# Design review: a minibinder against SecB

The target is preprotein translocase subunit SecB from a Candidatus Bathyarchaeota archaeon.

Target sequence: MISDEVRVDVKLFNLAGALTSEIQRDNLEPTFDVNVKLEEIEREVDEAAFKFTIVMETKPSVVRFDVNGVAEIYGKSEDIDKLLEVDPETKVPYLLKRIYQRIFVSIFLLSGVMNVPHPPPDLLFLSIKKAKEEKTEKTDEKV

Starting binder sequence: SFYERFKPVLEENIKVLEKNKLDPELVRELKKLLKGLKAGKNLVVKIKKDEKGLKEIIFEAEDN

Backbone model:
């Protein structure tokens, strides 16, 4: 896949973390449940803007990260359309993957300040098996 | 230390981007940052606010 002709600039309104429980087991590696909203706010021939909200919560409950802002996209209309497609393997829009990787360093630093786990860099590239509420993990589908 | 954990995590982020051929501009930025940090430069975090109030967070490696 060659898509290096599209630029995505990510700008933030908020980047926040909150403890959701007391200290839990240090032998357990928590998993992250992700809930996402993407809303188109502008579209032109060679640019687009999307408002995004990303909420990441751990199981077991340790931390919640809340991120919202705007992704500004520059490139040919056909290449922008390819970014908006959903990757069938992961069920995640390619645009969201670009956004996550660009905010990842900020989330990692915040997790360090809070002394809590951080989500993995490859979170949005994992093949997501849809899990019913019957499991201990809580997995949301993309919005 | 946190700083010692930062460099490996940055490398992992770069690997994810390269493996998936995602955002080559970000790969270049992160590699530049990583190179500077490995050379002993300081991590600097800058926040630039645009005229609409949106914030861009920028990570650089700078000399003391």
């Amino acid at each position: 896949m060659i898509s290096d002709e599209v630029r995505v600039d990510v700008k933030l309104f908020n980047l926040a973390g909150a403890l959701t429980s007391e200290i839990q087991r240090d032998n357990l590696e928590p998993t992250f449940d992700v809930n996402v909203k993407l809303e188109e706010i502008e579209r032109e021939v060679d640019e687009a803007a999307f408002k995004f909200t990303i909420v990441m919560e751990t199981k077991p409950s340790v931390v919640r990260f809340d991120v919202n802002g705007v992704a500004e996209i520059y490139g040919k209309s056909e290449d922008i359309d390819k970014l908006l497609e959903v990757d069938p393997e992961t069920k995640v829009p390619y645009l969201l993957k670009r956004i996550y990787q660009r905010i990842f360093v900020s989330i990692f630093l915040l997790s360090g300040v809070m002394n809590v786990p951080h989500p993995p860099p490859d979170l949005l590239f994992l093949s997501i098996k849809k899990a019913k509420e019957e499991k201990t993990e809580k997995t949301d589908e993309k919005v | 230390s946190f700083y010692e954990r930062f460099k490996p995590v940055l490398e992992e982020n770069i690997k994810v981007l390269e493996k998936n051929k995602l955002d080559p501009e970000l790969v270049r930025e992160l590699k530049k940052l990583l190179k500077g940090l490995k050379a002993g430069k300081n991590l600097v975090v800058k926040i630039k606010k645009d005229e609409k109030g949106l914030k861009e967070i920028i990570f650089e490696a700078e000399d003391n």

All structures and outcomes here are computed predictions rather than measurements, and real binding may differ.

Round 1. The starting binder takes four swaps in its helices: Phe2Tyr, Val9Trp, Leu17His and Leu26Tyr. Predicted affinity is lower, so the starting design remains the current lead. In the lead, Phe2 rests on target Phe108, Leu109 and Gly112, Val9 on target Phe104 and Phe108, Leu17 on target Gln101, and Leu26 on target Gln101 and Arg102. The variant cannot be placed reliably, so crowding by larger side chains is only a possible cause.

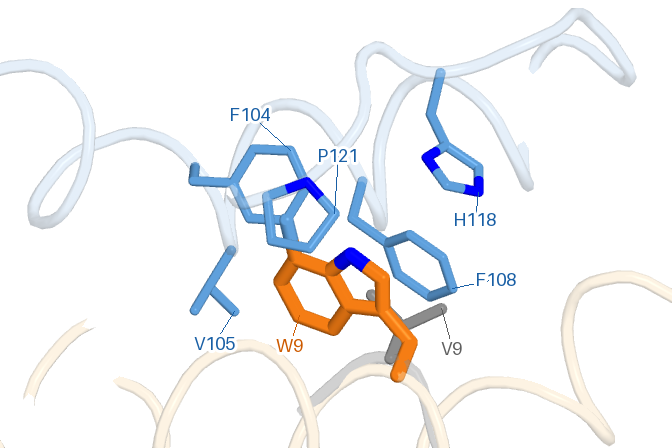
Val9Trp near target Phe104, Val105, Phe108, His118 and Pro121, with the old side chain gray, the new one orange and target residues blue. Dashes in these pictures mark polar contacts in a single prediction; the description keeps to bonds found in a majority of the models.

Round 2. Val16Lys, Lys21Met, Leu22Glu and Ile57Ser together are predicted to weaken binding greatly. In the lead, Val16 meets target Pro121, Asp122 and Phe125, Leu22 meets target Lys97, Arg98 and Phe125, and Ile57 meets target Leu12, while Lys21 is peripheral. Making three hydrophobic side chains charged or polar probably costs packing, although the variant's position is too uncertain to confirm this.

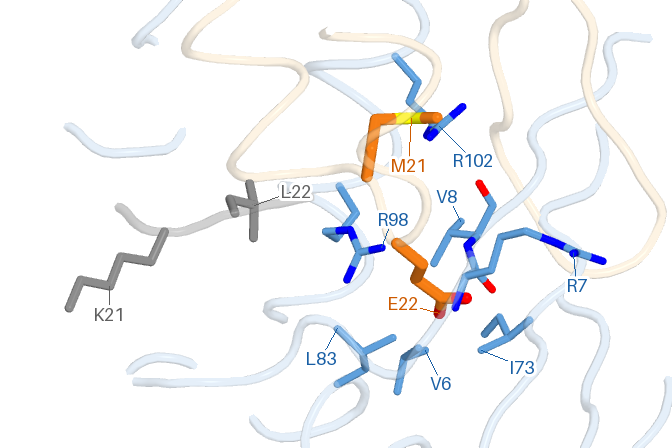
Leu22Glu and Lys21Met, overlaid on the earlier design's pose, with target Val6, Arg7, Val8, Ile73, Leu83, Arg98 and Arg102.

Round 3. With Lys55Met, in the binder's second strand, predicted affinity is higher, and the variant becomes the current lead. The backbone hydrogen bond with target Leu12 persists, while a hydrogen bond to the backbone of target Phe13 gives way to packing against Leu12. Methionine's flexible, nonpolar chain plausibly suits that leucine better than a charged lysine does. Binder Leu10 also gains contact with target Val105.

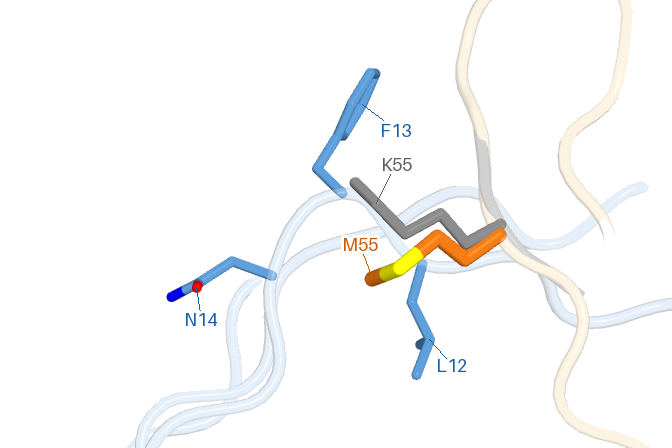
Lys55Met beside target Leu12, Phe13 and Asn14.

Round 4. Leu22Asp, in the loop between the binder's helices, is predicted to weaken binding. Aspartate forms a salt bridge with target Arg98 but gives up leucine's packing against target Lys97, Arg98 and Phe125. Binder Asp23 loses its own bridge to that arginine, so the new charge pair seems merely to replace an existing one.

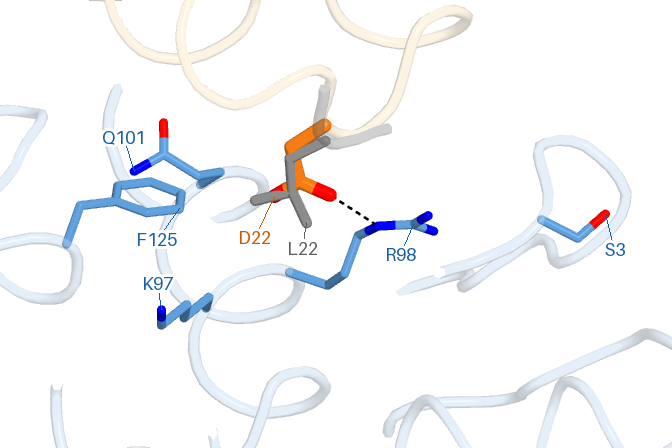
Leu22Asp with target Ser3, Lys97, Arg98, Gln101 and Phe125.

Round 5. Phe59Tyr, in the second strand, leaves predicted affinity about the same and is not kept. Either ring lies against target Val105, Ser106 and Leu109, and tyrosine adds hydrogen bonding to Ser106. That bonding may only repay the cost of taking the hydroxyl out of water.

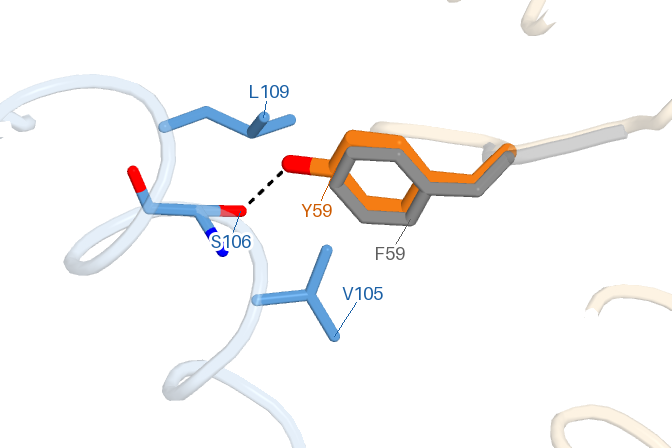
Phe59Tyr against target Val105, Ser106 and Leu109.

Round 6. The loop swap Lys21Ile lowers predicted affinity. Lysine only grazes target Ser3, and isoleucine finds no lasting partner. Binder Asn13 loses its hydrogen bond to target Gln101, which suggests an indirect effect, but the local contacts do not explain the result.

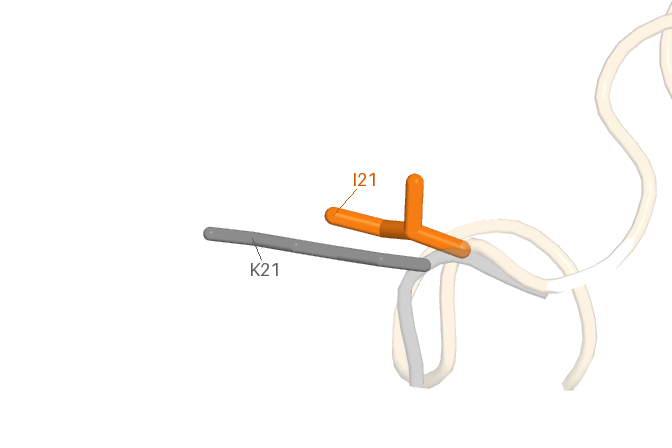
Lys21Ile, with no target residue near enough to draw.

Round 7. Asp23Gln, in the same loop, is predicted to weaken binding. Aspartate forms salt bridges with target Arg98 and Arg102, whereas glutamine hydrogen-bonds to the backbone of the first and to the second. Both partners are still engaged, so the missing negative charge is the likely cost.

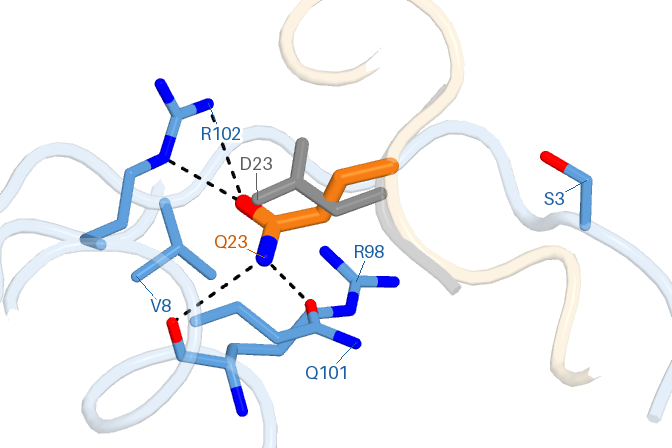
Asp23Gln with target Ser3, Val8, Arg98, Gln101 and Arg102.

Round 8. After Val45Tyr, in the first strand, predicted affinity is lower. Valine just brushes target Leu109, and tyrosine makes no consistent contact despite its size. Binder Leu10 slips off target Val105, but it also does so in the neutral round 5, leaving the cause unclear.

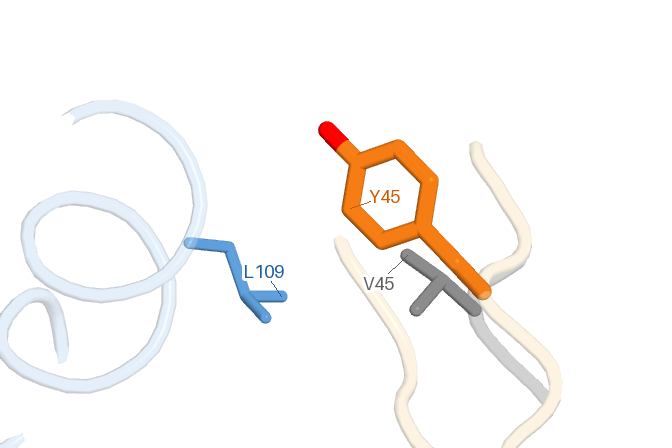
Val45Tyr near target Leu109.

Round 9. Leu22Gln is predicted to weaken binding. Glutamine keeps the loop's contact with target Phe125 but loses those with target Lys97 and Arg98. Taken with round 4, this suggests that these basic residues offer position 22 the hydrocarbon parts of their side chains, which a nonpolar partner suits best.

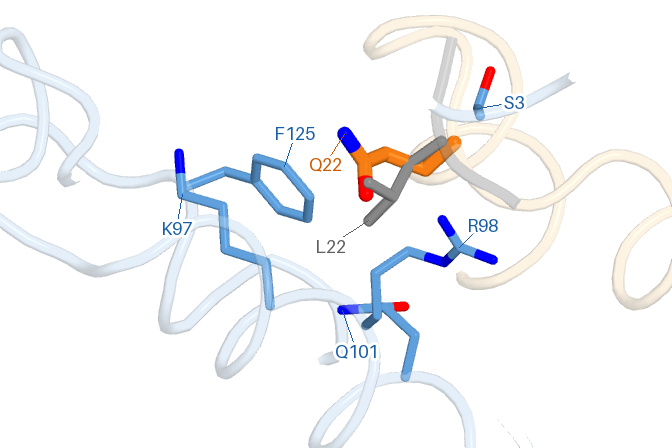
Leu22Gln with target Ser3, Lys97, Arg98, Gln101 and Phe125.

Round 10. Glu12Ala, Leu22Glu, Met55Lys and Glu56Lys are combined, and predicted affinity is much lower. No dependable model of the complex emerges. The set undoes round 3 and again puts an acid in place of binder Leu22, both plausible costs. The effects of changing Glu12, which lies on target Pro121, and Glu56, which has no regular partner, cannot be separated out.

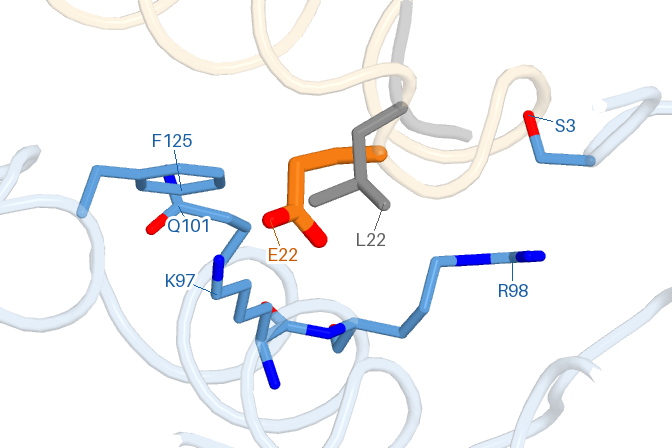
Leu22Glu, overlaid on the earlier design's pose, with target Ser3, Lys97, Arg98, Gln101 and Phe125.

Round 11. Four helix leucines change through Leu10Val, Leu17Gln, Leu26Gln and Leu30Glu, and the set is predicted to weaken binding. The binder's new Val10 scarcely reaches target Val105. Its Gln17 still lies on target Gln101, while Gln26 leaves that residue and hydrogen-bonds to target Arg102. Position 30 stays marginal. Reduced hydrophobic packing, at the interface or within the binder, may be responsible.

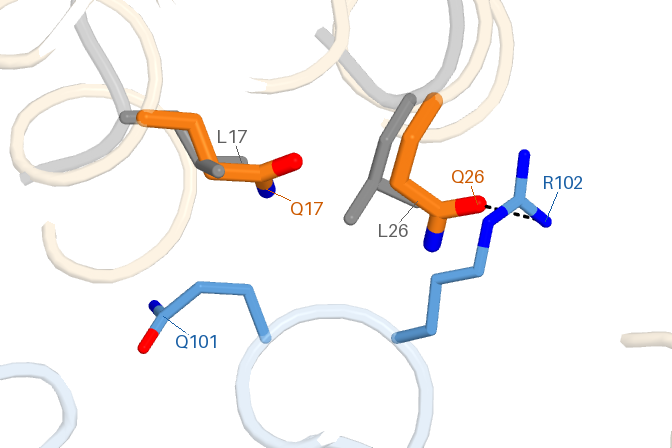
Leu26Gln and Leu17Gln beside target Gln101 and Arg102.

Round 12. With Lys21Thr, predicted affinity is lower. As with isoleucine, the faint contact with target Ser3 disappears, as does the hydrogen bond from binder Asn13 to target Gln101. Both replacements branch close to the backbone and might strain the loop, though the contacts do not establish this.

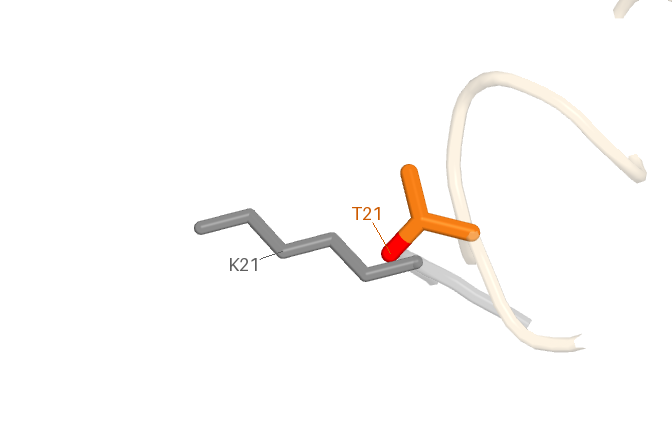
Lys21Thr, with no target residue within drawing range.

Round 13. Phe2Met, Val9Gly, Asn13His and Phe59Tyr together are predicted to weaken binding. Methionine loses the hold that binder Phe2 has on target Phe108, Leu109 and Gly112, and glycine leaves target Phe104 and Phe108 almost untouched at position 9. Histidine adds contacts with target Gln101 and Pro121, and tyrosine again bonds to target Ser106. Lost packing along the first helix probably outweighs any gains.

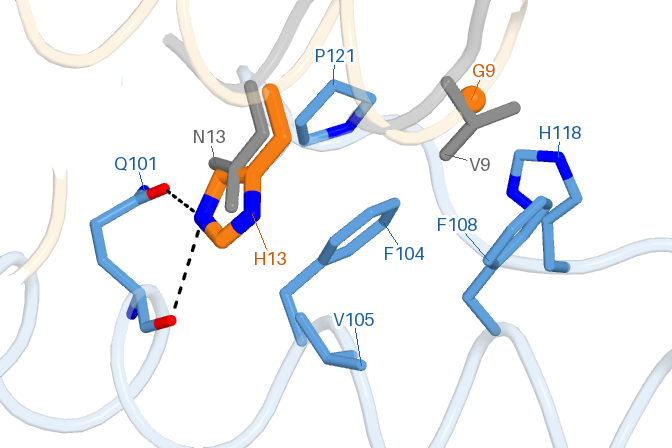
Asn13His and Val9Gly with target Gln101, Phe104, Val105, Phe108, His118 and Pro121.

Round 14. Leu26Met, in the second helix, lowers predicted affinity. Both side chains sit against target Gln101 and Arg102, so the immediate partners offer no explanation. Elsewhere, packing is lost between binder Leu22 and target Lys97, and between binder Ile57 and target Leu12, perhaps because the binder settles differently.

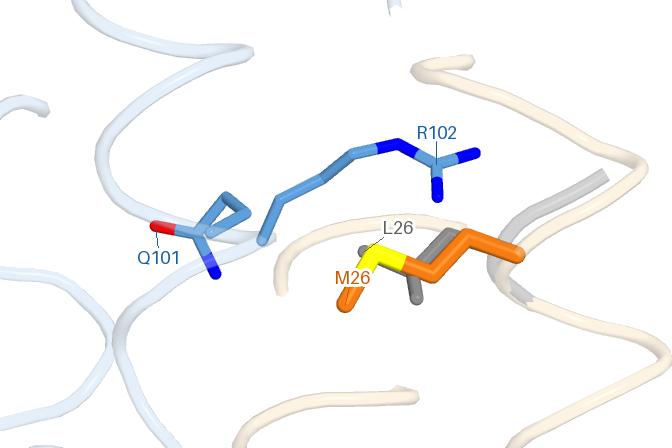
Leu26Met against target Gln101 and Arg102.

Round 15. Asn13Gln, in the first helix, is predicted to strengthen binding and joins Lys55Met in the current lead. Glutamine retains asparagine's hydrogen bond to target Gln101 and its contact with target Phe104, while adding a bond to the Gln101 backbone and packing against target Pro121. The extra methylene seems to supply useful reach. Binder Leu43 also meets target Leu109, although binder Leu10 leaves target Val105.

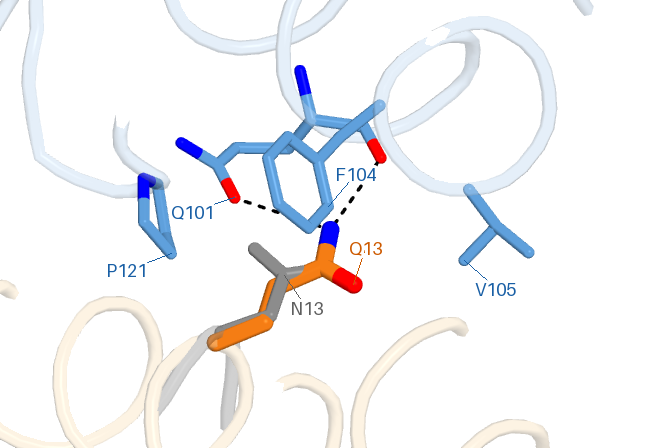
Asn13Gln with target Gln101, Phe104, Val105 and Pro121.

Round 16. Lys7Ile, Glu12Ala, Val27Ala and Glu56Lys are made together. Predicted affinity is higher, and all four pass into the current lead. On the second strand, Lys56 forms a salt bridge with target Asp9, where glutamate had no stable contact. Binder positions 7 and 27 remain off the interface, and Ala12 keeps little of the contact with target Pro121. The backbone of binder Leu22 gains a hydrogen bond to target Arg98, while binder Glu29 loses a salt bridge to target Arg102. The new charge pair is an appealing explanation, but no variant isolates it, and round 10 shows that Lys56 cannot make up for every accompanying swap.

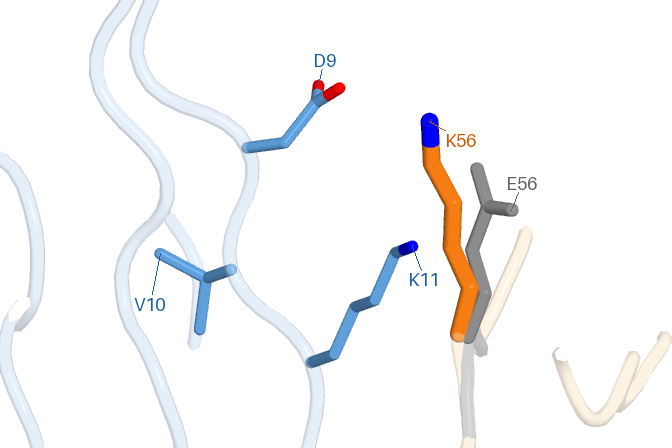
Glu56Lys beside target Asp9, Val10 and Lys11.

Round 17. Asp50His, in the first strand, makes no appreciable difference to predicted affinity, and aspartate stays. Aspartate pairs with target Lys11 but sits near the like-charged target Glu72, whereas histidine simply rests against Lys11. Losing an attraction and a repulsion together may balance out.

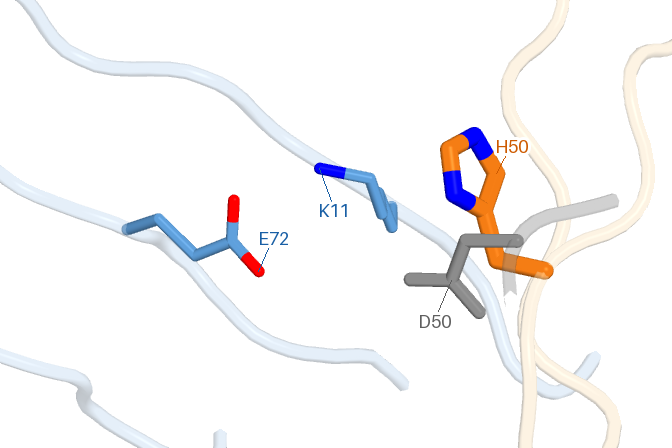
Asp50His with target Lys11 and Glu72.

Round 18. With Leu22Ile, predicted affinity is essentially unchanged, and the current lead keeps leucine. Isoleucine preserves the packing against target Lys97, Arg98 and Phe125, along with the backbone hydrogen bond to Arg98. Set beside the polar swaps here, this suggests that hydrophobic bulk matters more than exact branching.

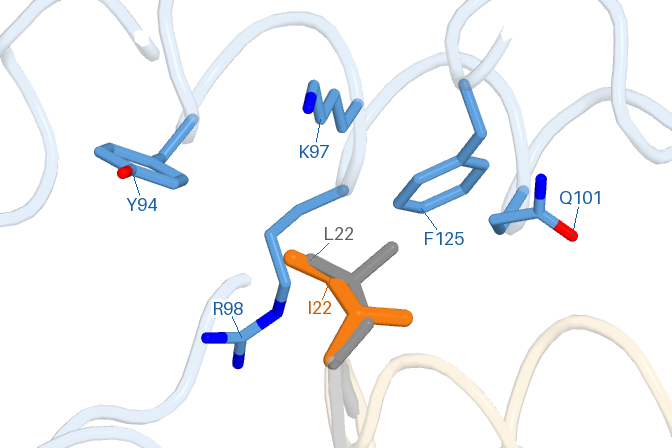
Leu22Ile with target Tyr94, Lys97, Arg98, Gln101 and Phe125.

Round 19. The set Arg5Met, Phe6Tyr, Val16Thr and Ile57Tyr is predicted to weaken binding sharply. Binder Tyr6 keeps target Phe108 but loses Val105 and Leu109, and binder Thr16 keeps target Asp122 and Phe125 but loses Pro121. Binder Tyr57 now lies against target Leu12, while binder Met55 stops packing there, and position 5 remains peripheral. Hydroxyls at hydrophobic contacts and competition for that leucine could both contribute.

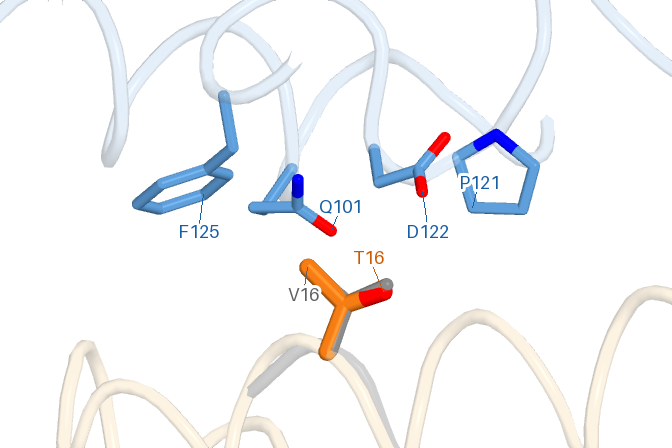
Val16Thr with target Gln101, Pro121, Asp122 and Phe125.

The best design is the lead from round 16, which carries Lys7Ile, Glu12Ala, Asn13Gln, Val27Ala, Lys55Met and Glu56Lys. Its predicted affinity is much higher than that of the starting binder, and its interface is modelled with confidence.

Final binder sequence: SFYERFIPVLEAQIKVLEKNKLDPELARELKKLLKGLKAGKNLVVKIKKDEKGLMKIIFEAEDN

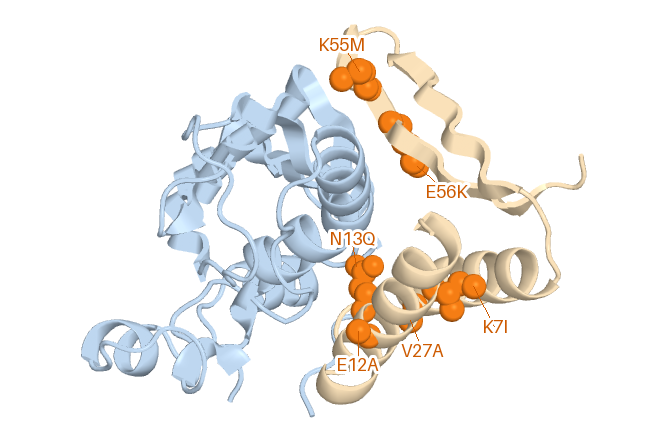
The whole final complex, with the target pale blue, the binder pale orange and the side chains that differ from the start as orange spheres.

The predictions favor a hydrophobic face over target Phe104, Val105, Phe108 and Leu109, supplied by binder Phe2, Phe6, Val9 and Phe59, with tyrosine tolerated at 59. Beside it, they favor glutamine at binder position 13 to hydrogen-bond with target Gln101, and nonpolar Val16 against target Pro121 and Phe125. Around target Lys97, Arg98 and Arg102, the preferred binder residues are leucine or isoleucine at 22, negatively charged aspartate at 23 and leucine at 26.

Along the target's strand, the predictions favor backbone pairing and methionine packing between binder position 55 and target Leu12. Binder Leu54 covers target Lys11, Phe13 and Val70 but is untested, and a positive charge at binder position 56, facing target Asp9, probably helps. On the binder, the predictions argue against polar residues at 22, removing the charge at 23, methionine at 26, tyrosine at 45, and isoleucine or threonine in place of Lys21. They also discourage resizing the helices' hydrophobic contact residues or making them polar, though most of that evidence comes from combined swaps.